# Side-chain swaps in an antibody against a lipoyl-binding domain

The target was a lipoyl-binding domain-containing protein from Corynebacterium.

Target sequence: MDIFAPFAGHVRFEVVDGQSVAAGEHLAVVEAVKIEAPVAAPGPGVVRRDAAENFSAVAGGDLLLHLDELPDTRDRTGGAEL

Starting antibody Fv, numbered sequentially along each chain: VH: QVQLQESGPGLVKPSETLSLTCTVSGFSVSSYFLHWVRQAPGKGLEWLGVIKVGEPTLYNTPFTSRLTISVDTSKNQFSLKLSSVTAADTAVYYCARSRNDAFDHWGQGTLVTVSS VL: EIVLTQSPDFQSVTPKEKVTITCRASQSAKLEVHWYQQKPDQSPKLLIKHASVLESGIPSRFSGSGSGTDFTLTINSLEAEDAATYYCQQSFELPLTFGQGTKLEIK

In silico complex, binder last:
Amino acid sequence: MDIFAPFAGHVRFEVVDGQSVAAGEHLAVVEAVKIEAPVAAPGPGVVRRDAAENFSAVAGGDLLLHLDELPDTRDRTGGAEL
Amino acid sequence: QVQLQESGPGLVKPSETLSLTCTVSGFSVSSYFLHWVRQAPGKGLEWLGVIKVGEPTLYNTPFTSRLTISVDTSKNQFSLKLSSVTAADTAVYYCARSRNDAFDHWGQGTLVTVSS
Amino acid sequence: EIVLTQSPDFQSVTPKEKVTITCRASQSAKLEVHWYQQKPDQSPKLLIKHASVLESGIPSRFSGSGSGTDFTLTINSLEAEDAATYYCQQSFELPLTFGQGTKLEIK
């Protein structure tokens, strides 16, 4: 799935390429004048940060990174997860 | 093959402007963040600033009033001008490319001496 | 501004021994710390990016670890060619900053 900037600003990534994340884990922060917004993983997955670099200018709706989805086993087993 | 090469005068008089050019091959200057970093003799590394075509140029705070970084896409070059130099600006100057947040390729460096 | 403090400043080391260099950040840099080797009269060379990812073409005796404020570069079985100055660098916050360097000499 594709992960997009919520508004215009500068991005700081909190994850590296190939990193596994859980749902809700912060992937990046988009920083505008006096406002920072974390960008969280909508589900578990593996990060792909292609050539994206810290401090890049972004517009709202710009692609930040891809998340290669993993099965969300919490819905099936009631939360016994690795 | 990715290469960066600094060029410019090795001697600059105090109060004058230090001017360097980085000639790039194996990639386009318009595709990457491009940096200047310096190293005073026997000292550590100091980041000066960064340029990316289409984005604001960013400078390290002490240099904001006297440093200009620019790009010439037609020559595949980017440049540094540092005005009002003193002996404290004597250093080896490196151009560098960043990729995945790290400086993955550096020029060979050029020594600039500020002396009367 | 994130200040990086390396330890030690200088170390004289016997070949084939394990060497550990530390880098401490004044505030969290997350995983955005990178390591460089600089030999005399040469430009820096990237060794490790993002704390632990070995750059292509770098010998496997080099490794990195850490996150947040504490980072380590390790050289397993030091070789004579590893005599150099090593720098950590952070890219989490502007301005980009380097540690003061650690000089390794070979006995």
């Amino acid at each position: 799935m594709d992960i997009f900037a919520p508004f215009a600003g500068h991005v700081r990534f909190e994850v590296v390429d190939g990193q596994s994340v859980a749902a809700g884990e912060h992937l990046a922060v988009v920083e505008a004048v006096k406002i920072e917004a974390p960008v969280a993983a909508p589900g578990p997955g593996v990060v792909r940060r292609d050539a994206a670099e810290n401090f890049s200018a972004v517009a709202g709706g710009d692609l930040l990174l891809h998340l290669d989805e993993l099965p969300d086993t919490r819905d099936r087993t009631g939360g016994a997860e690795l | 093959q990715v290469q960066l090469q600094e060029s410019g005068p090795g001697l600059v008089k105090p109060s004058e402007t230090l001017s360097l050019t980085c000639t790039v091959s194996g990639f386009s200057v318009s595709s990457y963040f491009l940096h200047w970093v310096r190293q005073a003799p026997g000292k550590g590394l100091e980041w000066l600033g960064v340029i990316k075509v289409g984005e604001p140029t960013l400078y390290n705070t002490p240099f904001t009033s006297r440093l200009t970084i620019s790009v010439d896409t037609s020559k595949n070059q980017f440049s540094l001008k540092l005005s009002s130099v003193t002996a404290a600006d004597t250093a080896v100057y490196y151009c560098a490319r960043s990729r995945n947040d790290a400086f993955d390729h550096w020029g060979q460096g050029t020594l600039v001496t500020v002396s009367s | 501004e994130i200040v990086l403090t390396q330890s030690p400043d200088f170390q004289s080391v016997t070949p084939k021994e394990k060497v550990t260099i530390t880098c401490r950040a004044s505030q969290s840099a997350k995983l955005e710390v990178h390591w460089y080797q600089q030999k005399p009269d040469q430009s820096p060379k990237l060794l490790i990016k993002h704390a632990s990812v070995l750059e292509s073409g770098i010998p496997s005796r080099f490794s990195g670890s850490g996150s947040g404020t504490d980072f380590t570069l390790t050289i397993n079985s030091l070789e004579a060619e590893d005599a150099a100055t090593y720098y950590c660098q952070q890219s989490f916050e502007l301005p980009l900053t380097f540690g003061q360097g650690t000089k390794l000499e070979i006995k």

All structures and changes in binding described here were computed, not measured.

## Heavy F33H and D101N, light S91A

With heavy F33H and D101N plus light S91A, the antibody was predicted to bind worse than the starting design. Heavy Phe33 had packed against target Glu53 and Ser56, heavy Asp101 had formed a salt bridge with target Arg49, and the light Ser91 backbone had hydrogen-bonded to target Asn54. The mutant could not be placed reliably, so the lost charge was only a possible cause.

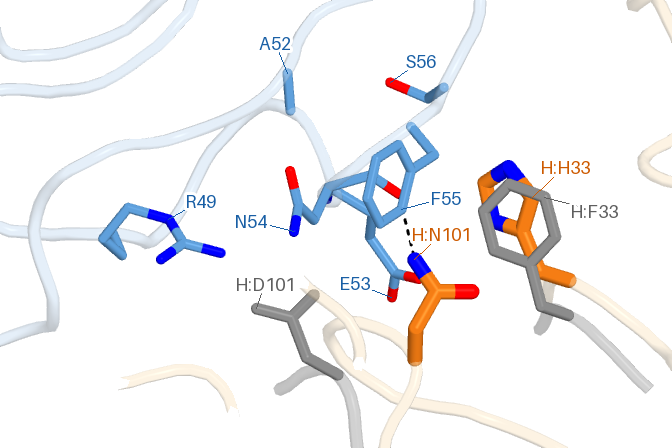
Heavy D101N and F33H near target Arg49, Glu53 and Asn54, with old side chains gray, new ones orange and target residues blue. Throughout, dashed lines are the polar contacts of just the one model drawn; a bond that most other predictions lack is treated as absent in the text.

## Heavy E55V and S98D

Following heavy E55V and S98D, the complex showed impaired predicted binding. Heavy Glu55 had hydrogen-bonded to the target Ala57 backbone, and heavy Ser98 to target Glu53. The new contacts were uncertain, but valine has no polar side chain, and aspartate may have repelled that glutamate.

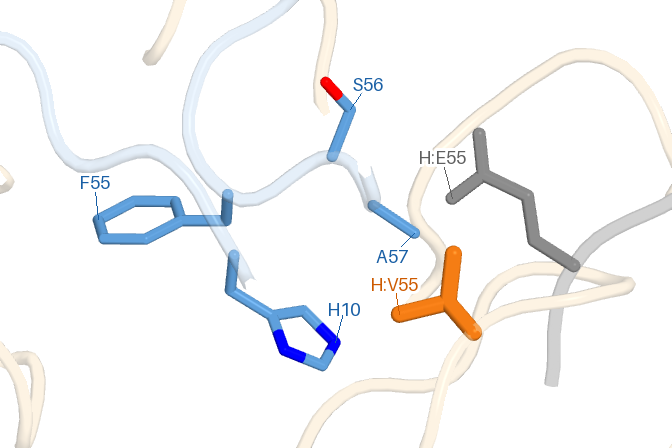
Heavy E55V near target Ser56 and Ala57.

## Heavy F33K and E55L

For heavy F33K with E55L, the computed verdict was a loss. Lysine replaced the ring lying against target Glu53 and Ser56, and leucine removed a hydrogen-bonding group beside target Ala57. No dependable structure showed whether the lysine paired with the nearby acid.

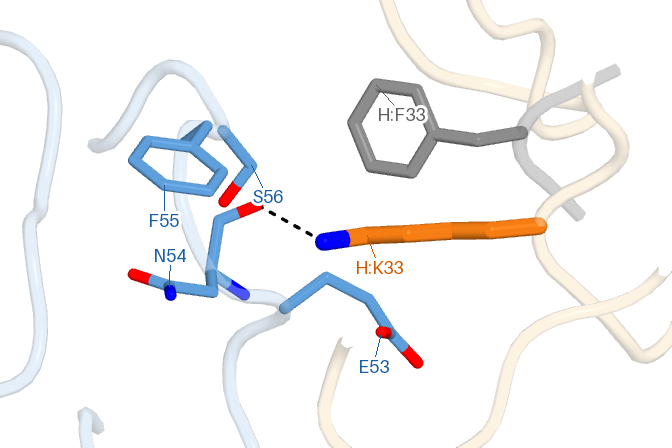
Heavy F33K near target Glu53 and Ser56.

## Light S91Y and L94D

The light S91Y and L94D mutant was a weaker predicted binder than the best design so far. Light Ser91 had bonded to target Asn54 through its backbone, and light Leu94 had rested on target Phe55. Crowding by tyrosine or a charge against that ring could have hurt, though the new arrangement was unresolved.

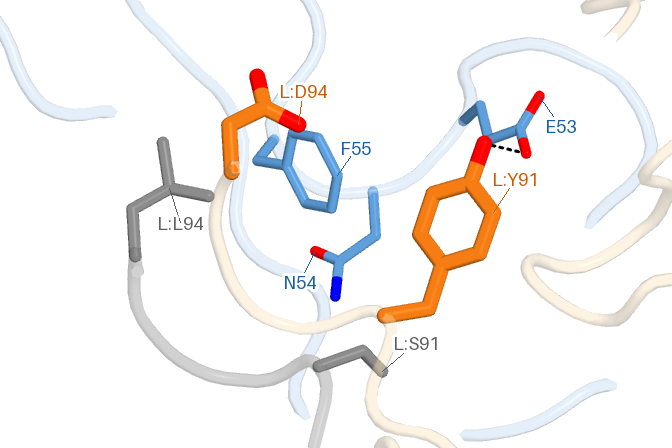
Light S91Y and L94D near target Asn54 and Phe55.

## Heavy F33Y and E55I

Heavy F33Y with E55I weakened predicted affinity. Tyrosine added a hydroxyl to the ring that had met target Glu53 and Ser56, while isoleucine lacked the carboxylate that had reached target Ala57. Without a trustworthy pose, neither swap could be blamed.

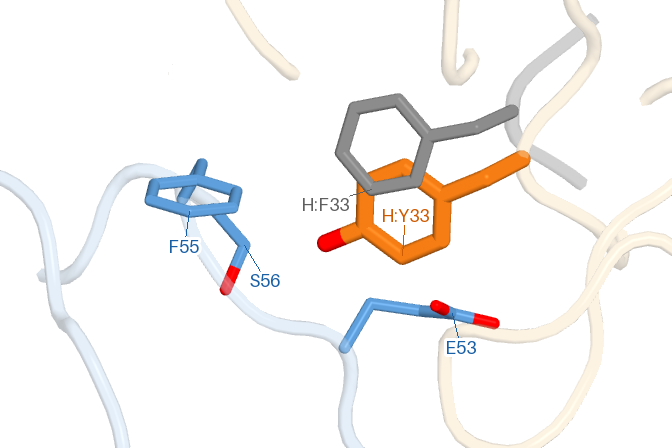
Heavy F33Y near target Glu53 and Ser56.

## Heavy E55F and R99Y

With heavy E55F and R99Y, the antibody ended up binding worse in the model. Aromatic rings replaced charged residues that had bonded to target Ala57 and, through the heavy Arg99 backbone, target Glu53. Where the rings settled was unclear, leaving the loss unexplained.

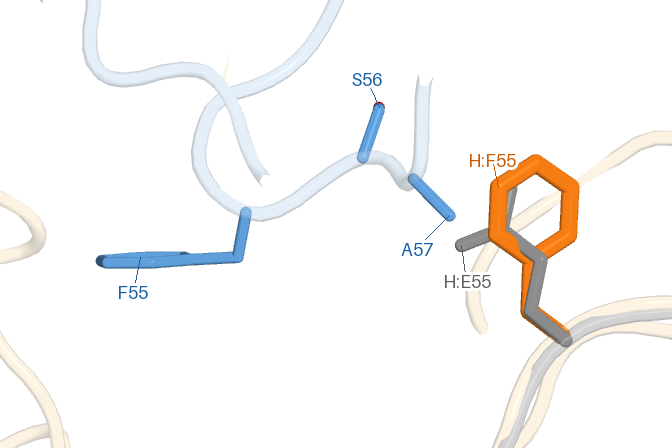
Heavy E55F, laid onto the earlier design's pose, near target Phe55, Ser56 and Ala57.

## Heavy S98K, light L31S and H50W

After heavy S98K with light L31S and H50W, modelled binding declined. Heavy Ser98 had bonded to target Glu53, while light Leu31 and His50 had both touched target Val16. A smaller and a larger side chain may have spoiled the fit around that valine, but no reliable geometry confirmed it.

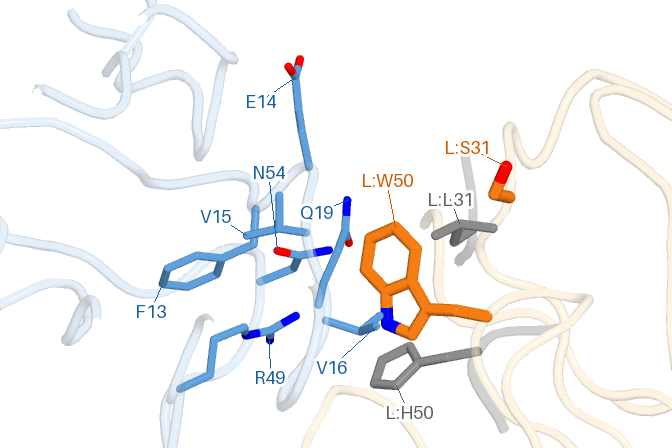
Light H50W and L31S near target Val16 and Gln19.

## Light H50Y, S91K and L94Y

Light H50Y, S91K and L94Y together gave a predicted loss. The original residues had met target Val16, Asn54 and Phe55, respectively. Every replacement was larger, which suggested crowding, although their contacts could not be established.

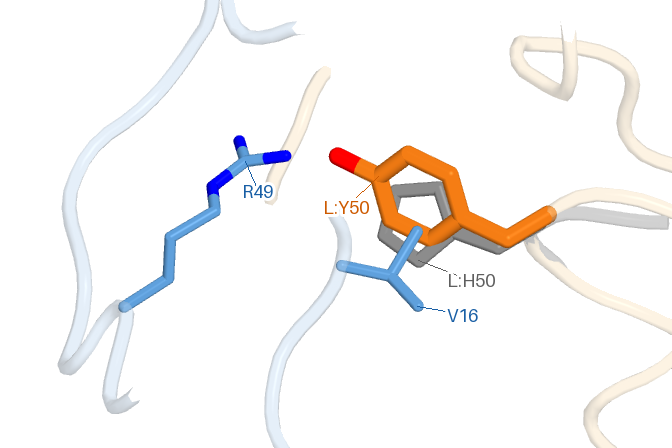
Light H50Y, laid onto the earlier design's pose, near target Val16 and Arg49.

## Heavy S98N, light S91N

The mutant carrying heavy S98N and light S91N was computed to bind more weakly than the best design so far, still the starting antibody. The serines had hydrogen-bonded to target Glu53 and Asn54. Asparagine is also polar but needs more room, a tentative explanation since the complex was poorly defined.

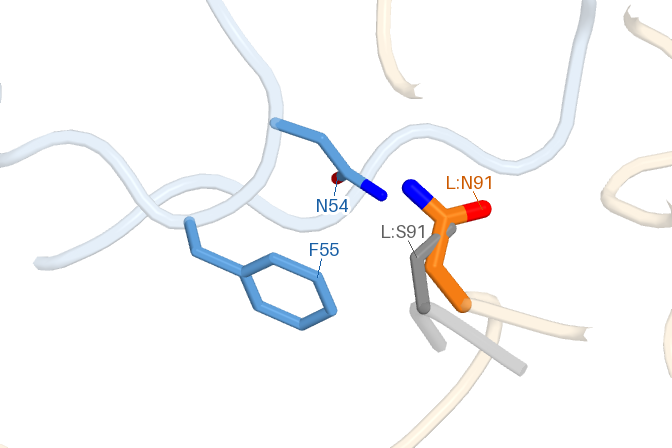
Light S91N near target Asn54 and Phe55.

## Heavy F33M, light L31R

Heavy F33M with light L31R greatly improved predicted affinity, and both swaps were carried forward. Heavy Met33 preserved the packing against target Glu53 and Ser56. Light Arg31 still touched target Val16 and also reached target Gln19, packing against it and forming a hydrogen bond. The heavy Arg99 backbone lost its bond to target Glu53.

Arginine's hydrocarbon stem and polar tip seemed suited to a valine lying beside a glutamine, though the flexible methionine may also have contributed.

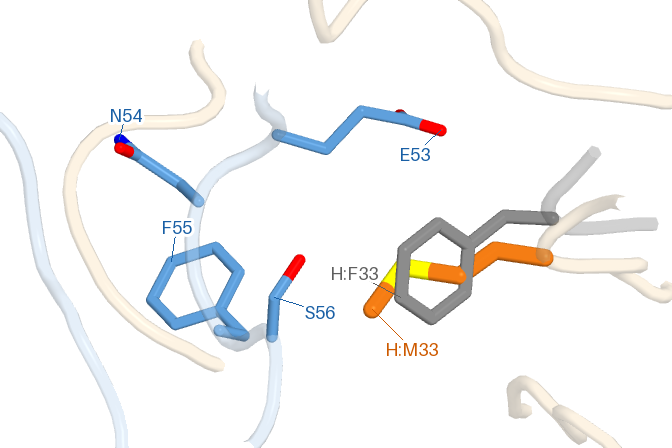
Heavy F33M near target Glu53 and Ser56.

## Light H50W and L94V

With light H50W and L94V, the antibody was expected to bind far worse than the best design so far. Light His50 had lain against target Val16, and light Leu94 against target Phe55. Tryptophan may have been too bulky or valine too short, but the model offered no firm placement.

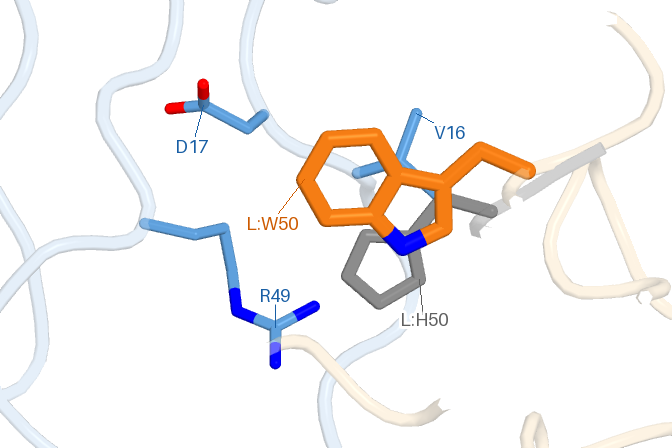
Light H50W near target Val16, Asp17 and Arg49.

## Light V33L, E93S and L94M

Following light V33L, E93S and L94M, predicted binding was about unchanged, and the swaps were not kept. Before and after, light position 33 had no steady target contact and light position 93 only grazed target Phe55. Light Met94 packed on that ring as leucine had, apparently an adequate hydrophobic substitute.

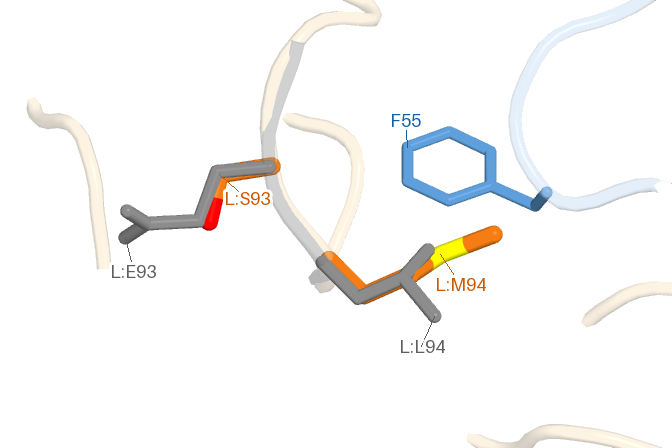
Light L94M and E93S near target Phe55.

## Heavy R99L, light R31S and E93Q

For heavy R99L with light R31S and E93Q, the computed verdict was a large loss. Heavy Arg99 and light Glu93 had only brushed the target, whereas light Arg31 had engaged target Val16 and Gln19. Serine's short reach was a plausible cause, but the swap was not isolated and the pose was doubtful.

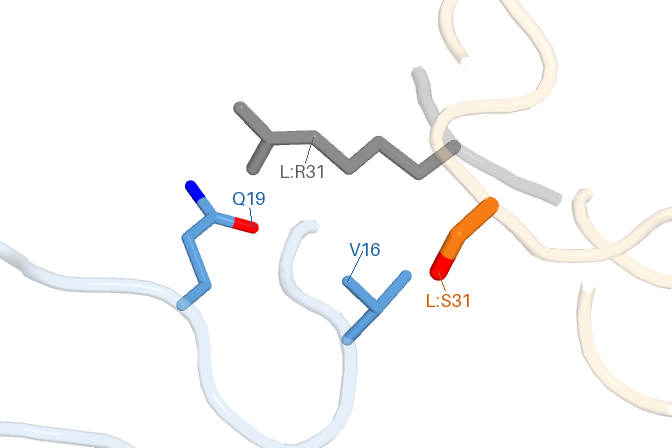
Light R31S near target Val16 and Gln19.

## Heavy M33H, light E93F and L94N

The mutant with heavy M33H and light E93F and L94N was a weaker predicted binder than the best design so far. Heavy His33 only skimmed target Glu53 and Ser56, where methionine had packed. Light Phe93 gained contact with target Arg12, light Asn94 stayed against target Phe55, and the heavy Arg99 and Asn100 backbones gained bonds to target Glu53. Looser packing, or a polar amide against the target's ring, may have outweighed the additions.

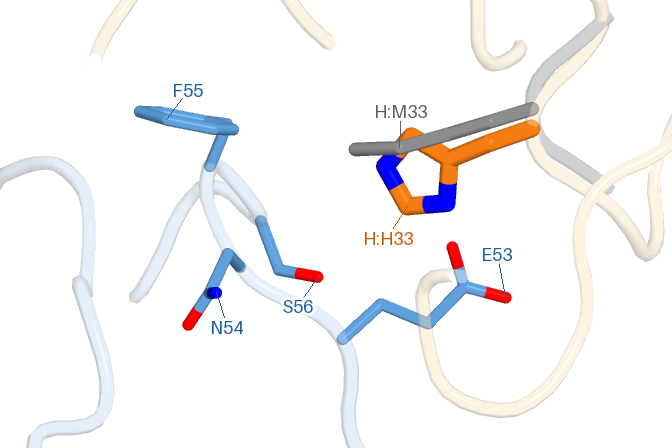
Heavy M33H near target Glu53, Phe55 and Ser56.

## Heavy M33N, R99H and D101N

Heavy M33N, R99H and D101N sharply weakened predicted affinity. The swaps removed the methionine lying on target Glu53 and Ser56, a marginally engaged arginine, and the charge paired with target Arg49. No credible pose emerged. Both mutants containing heavy D101N fared worse, which hinted that the salt bridge mattered without proving it.

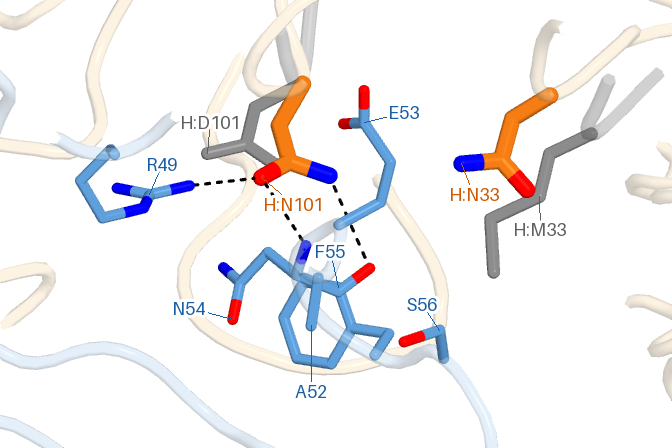
Heavy D101N and M33N near target Arg49, Glu53 and Ser56.

## Light E32F and E93D

With light E32F and E93D, the antibody ended up binding better in the model and became the best design so far. Light Glu32 had formed a salt bridge with target Arg49; phenylalanine instead spread across target Phe13, Glu14, Val15, Val16 and Asn54. Light Asp93 paired with target Arg12, whereas glutamate had merely grazed target Phe55. Broader packing, the new ion pair or both evidently repaid the lost bridge.

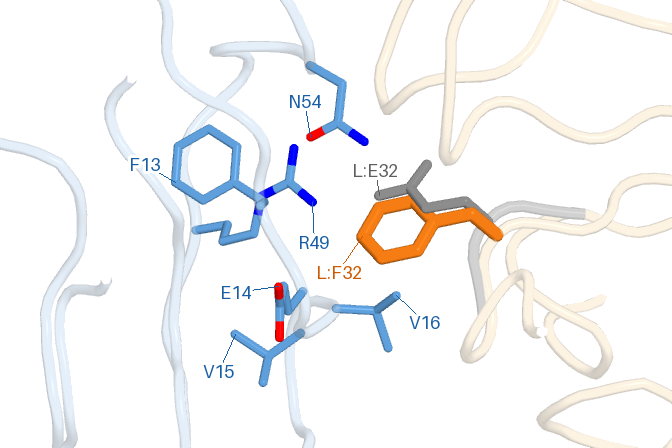
Light E32F near target Phe13 through Val16, Arg49 and Asn54.

## Light F32H, D93E and L96M

Following light F32H, D93E and L96M, the complex showed improved predicted binding, and all three swaps were kept. Light His32 retained packing on target Glu14 through Val16 and added hydrogen bonds to the backbone of target Phe13 and Val15. Light Met96 packed on target Phe55, which leucine had scarcely reached, while the restored light Glu93 gave up the bridge to target Arg12.

Heavy Asn100 also gained bonds to target Arg49 and Glu53, as heavy Ser98 lost its bond to the latter. A ring able to donate and accept hydrogen bonds seemed to suit the exposed target backbone, though its share of the gain was not isolated.

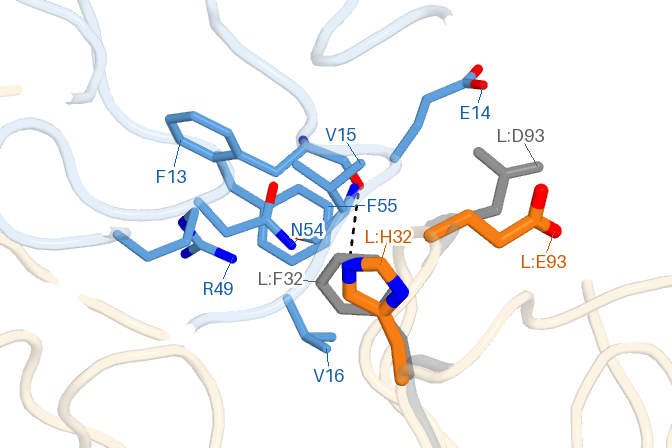
Light F32H and D93E near target Phe13, Val15 and Phe55.

## Light H32N and F92E

Light H32N with F92E gave a large predicted loss and was not kept. Light Asn32 lost histidine's backbone bonds and packing, and only brushed target Asn54. Light Glu92 exchanged packing on target Glu14 for a salt bridge with target Arg12, and light Arg31 stopped packing on target Gln19. The ion pair apparently could not replace that close fit.

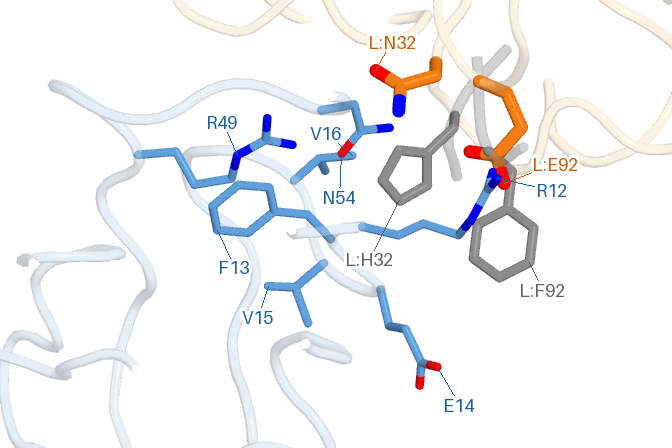
Light H32N and F92E near target Arg12 through Val16 and Asn54.

## What the target wanted from a binder

The best design overall carried heavy F33M and light L31R, E32H and L96M. It was predicted to bind far better than the start, with a confidently modelled interface.

Final sequence: VH: QVQLQESGPGLVKPSETLSLTCTVSGFSVSSYMLHWVRQAPGKGLEWLGVIKVGEPTLYNTPFTSRLTISVDTSKNQFSLKLSSVTAADTAVYYCARSRNDAFDHWGQGTLVTVSS VL: EIVLTQSPDFQSVTPKEKVTITCRASQSAKRHVHWYQQKPDQSPKLLIKHASVLESGIPSRFSGSGSGTDFTLTINSLEAEDAATYYCQQSFELPMTFGQGTKLEIK

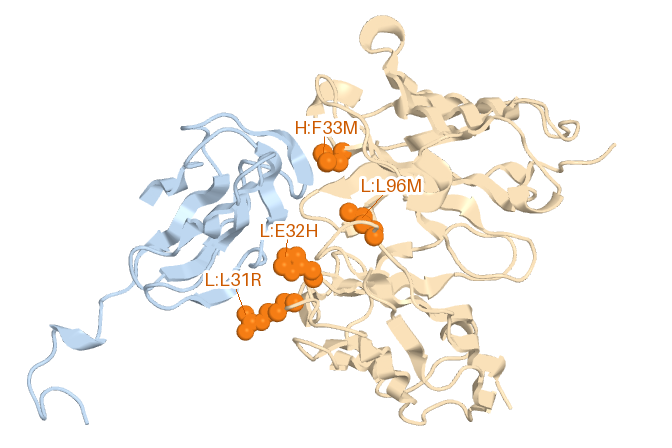
The whole final complex, with the target pale blue, the binder pale orange and side chains that differ from the start as orange spheres.

Along target Phe13 to Gln19, the predictions favored side chains that could both pack and hydrogen-bond: arginine at light 31 and histidine at light 32. Light His50 covered target Val16, while target Glu14 met light Phe92 and paired with light Lys30.

Around target Glu53 and Phe55, they favored flexible hydrophobic residues: methionine at heavy 33 and light 96, and leucine or methionine at light 94. Polar residues completed the site, with heavy Asn100 and Asp101 at target Arg49, small light Ser91 at target Asn54, and heavy Glu55 at the target Ala57 backbone.

The predictions disfavored mutants that neutralized heavy Asp101, made heavy Glu55 hydrophobic, enlarged heavy Ser98 or light His50 or Ser91, or shortened light Arg31 or His32. Because swaps always came in groups, each single-position preference remained an inference.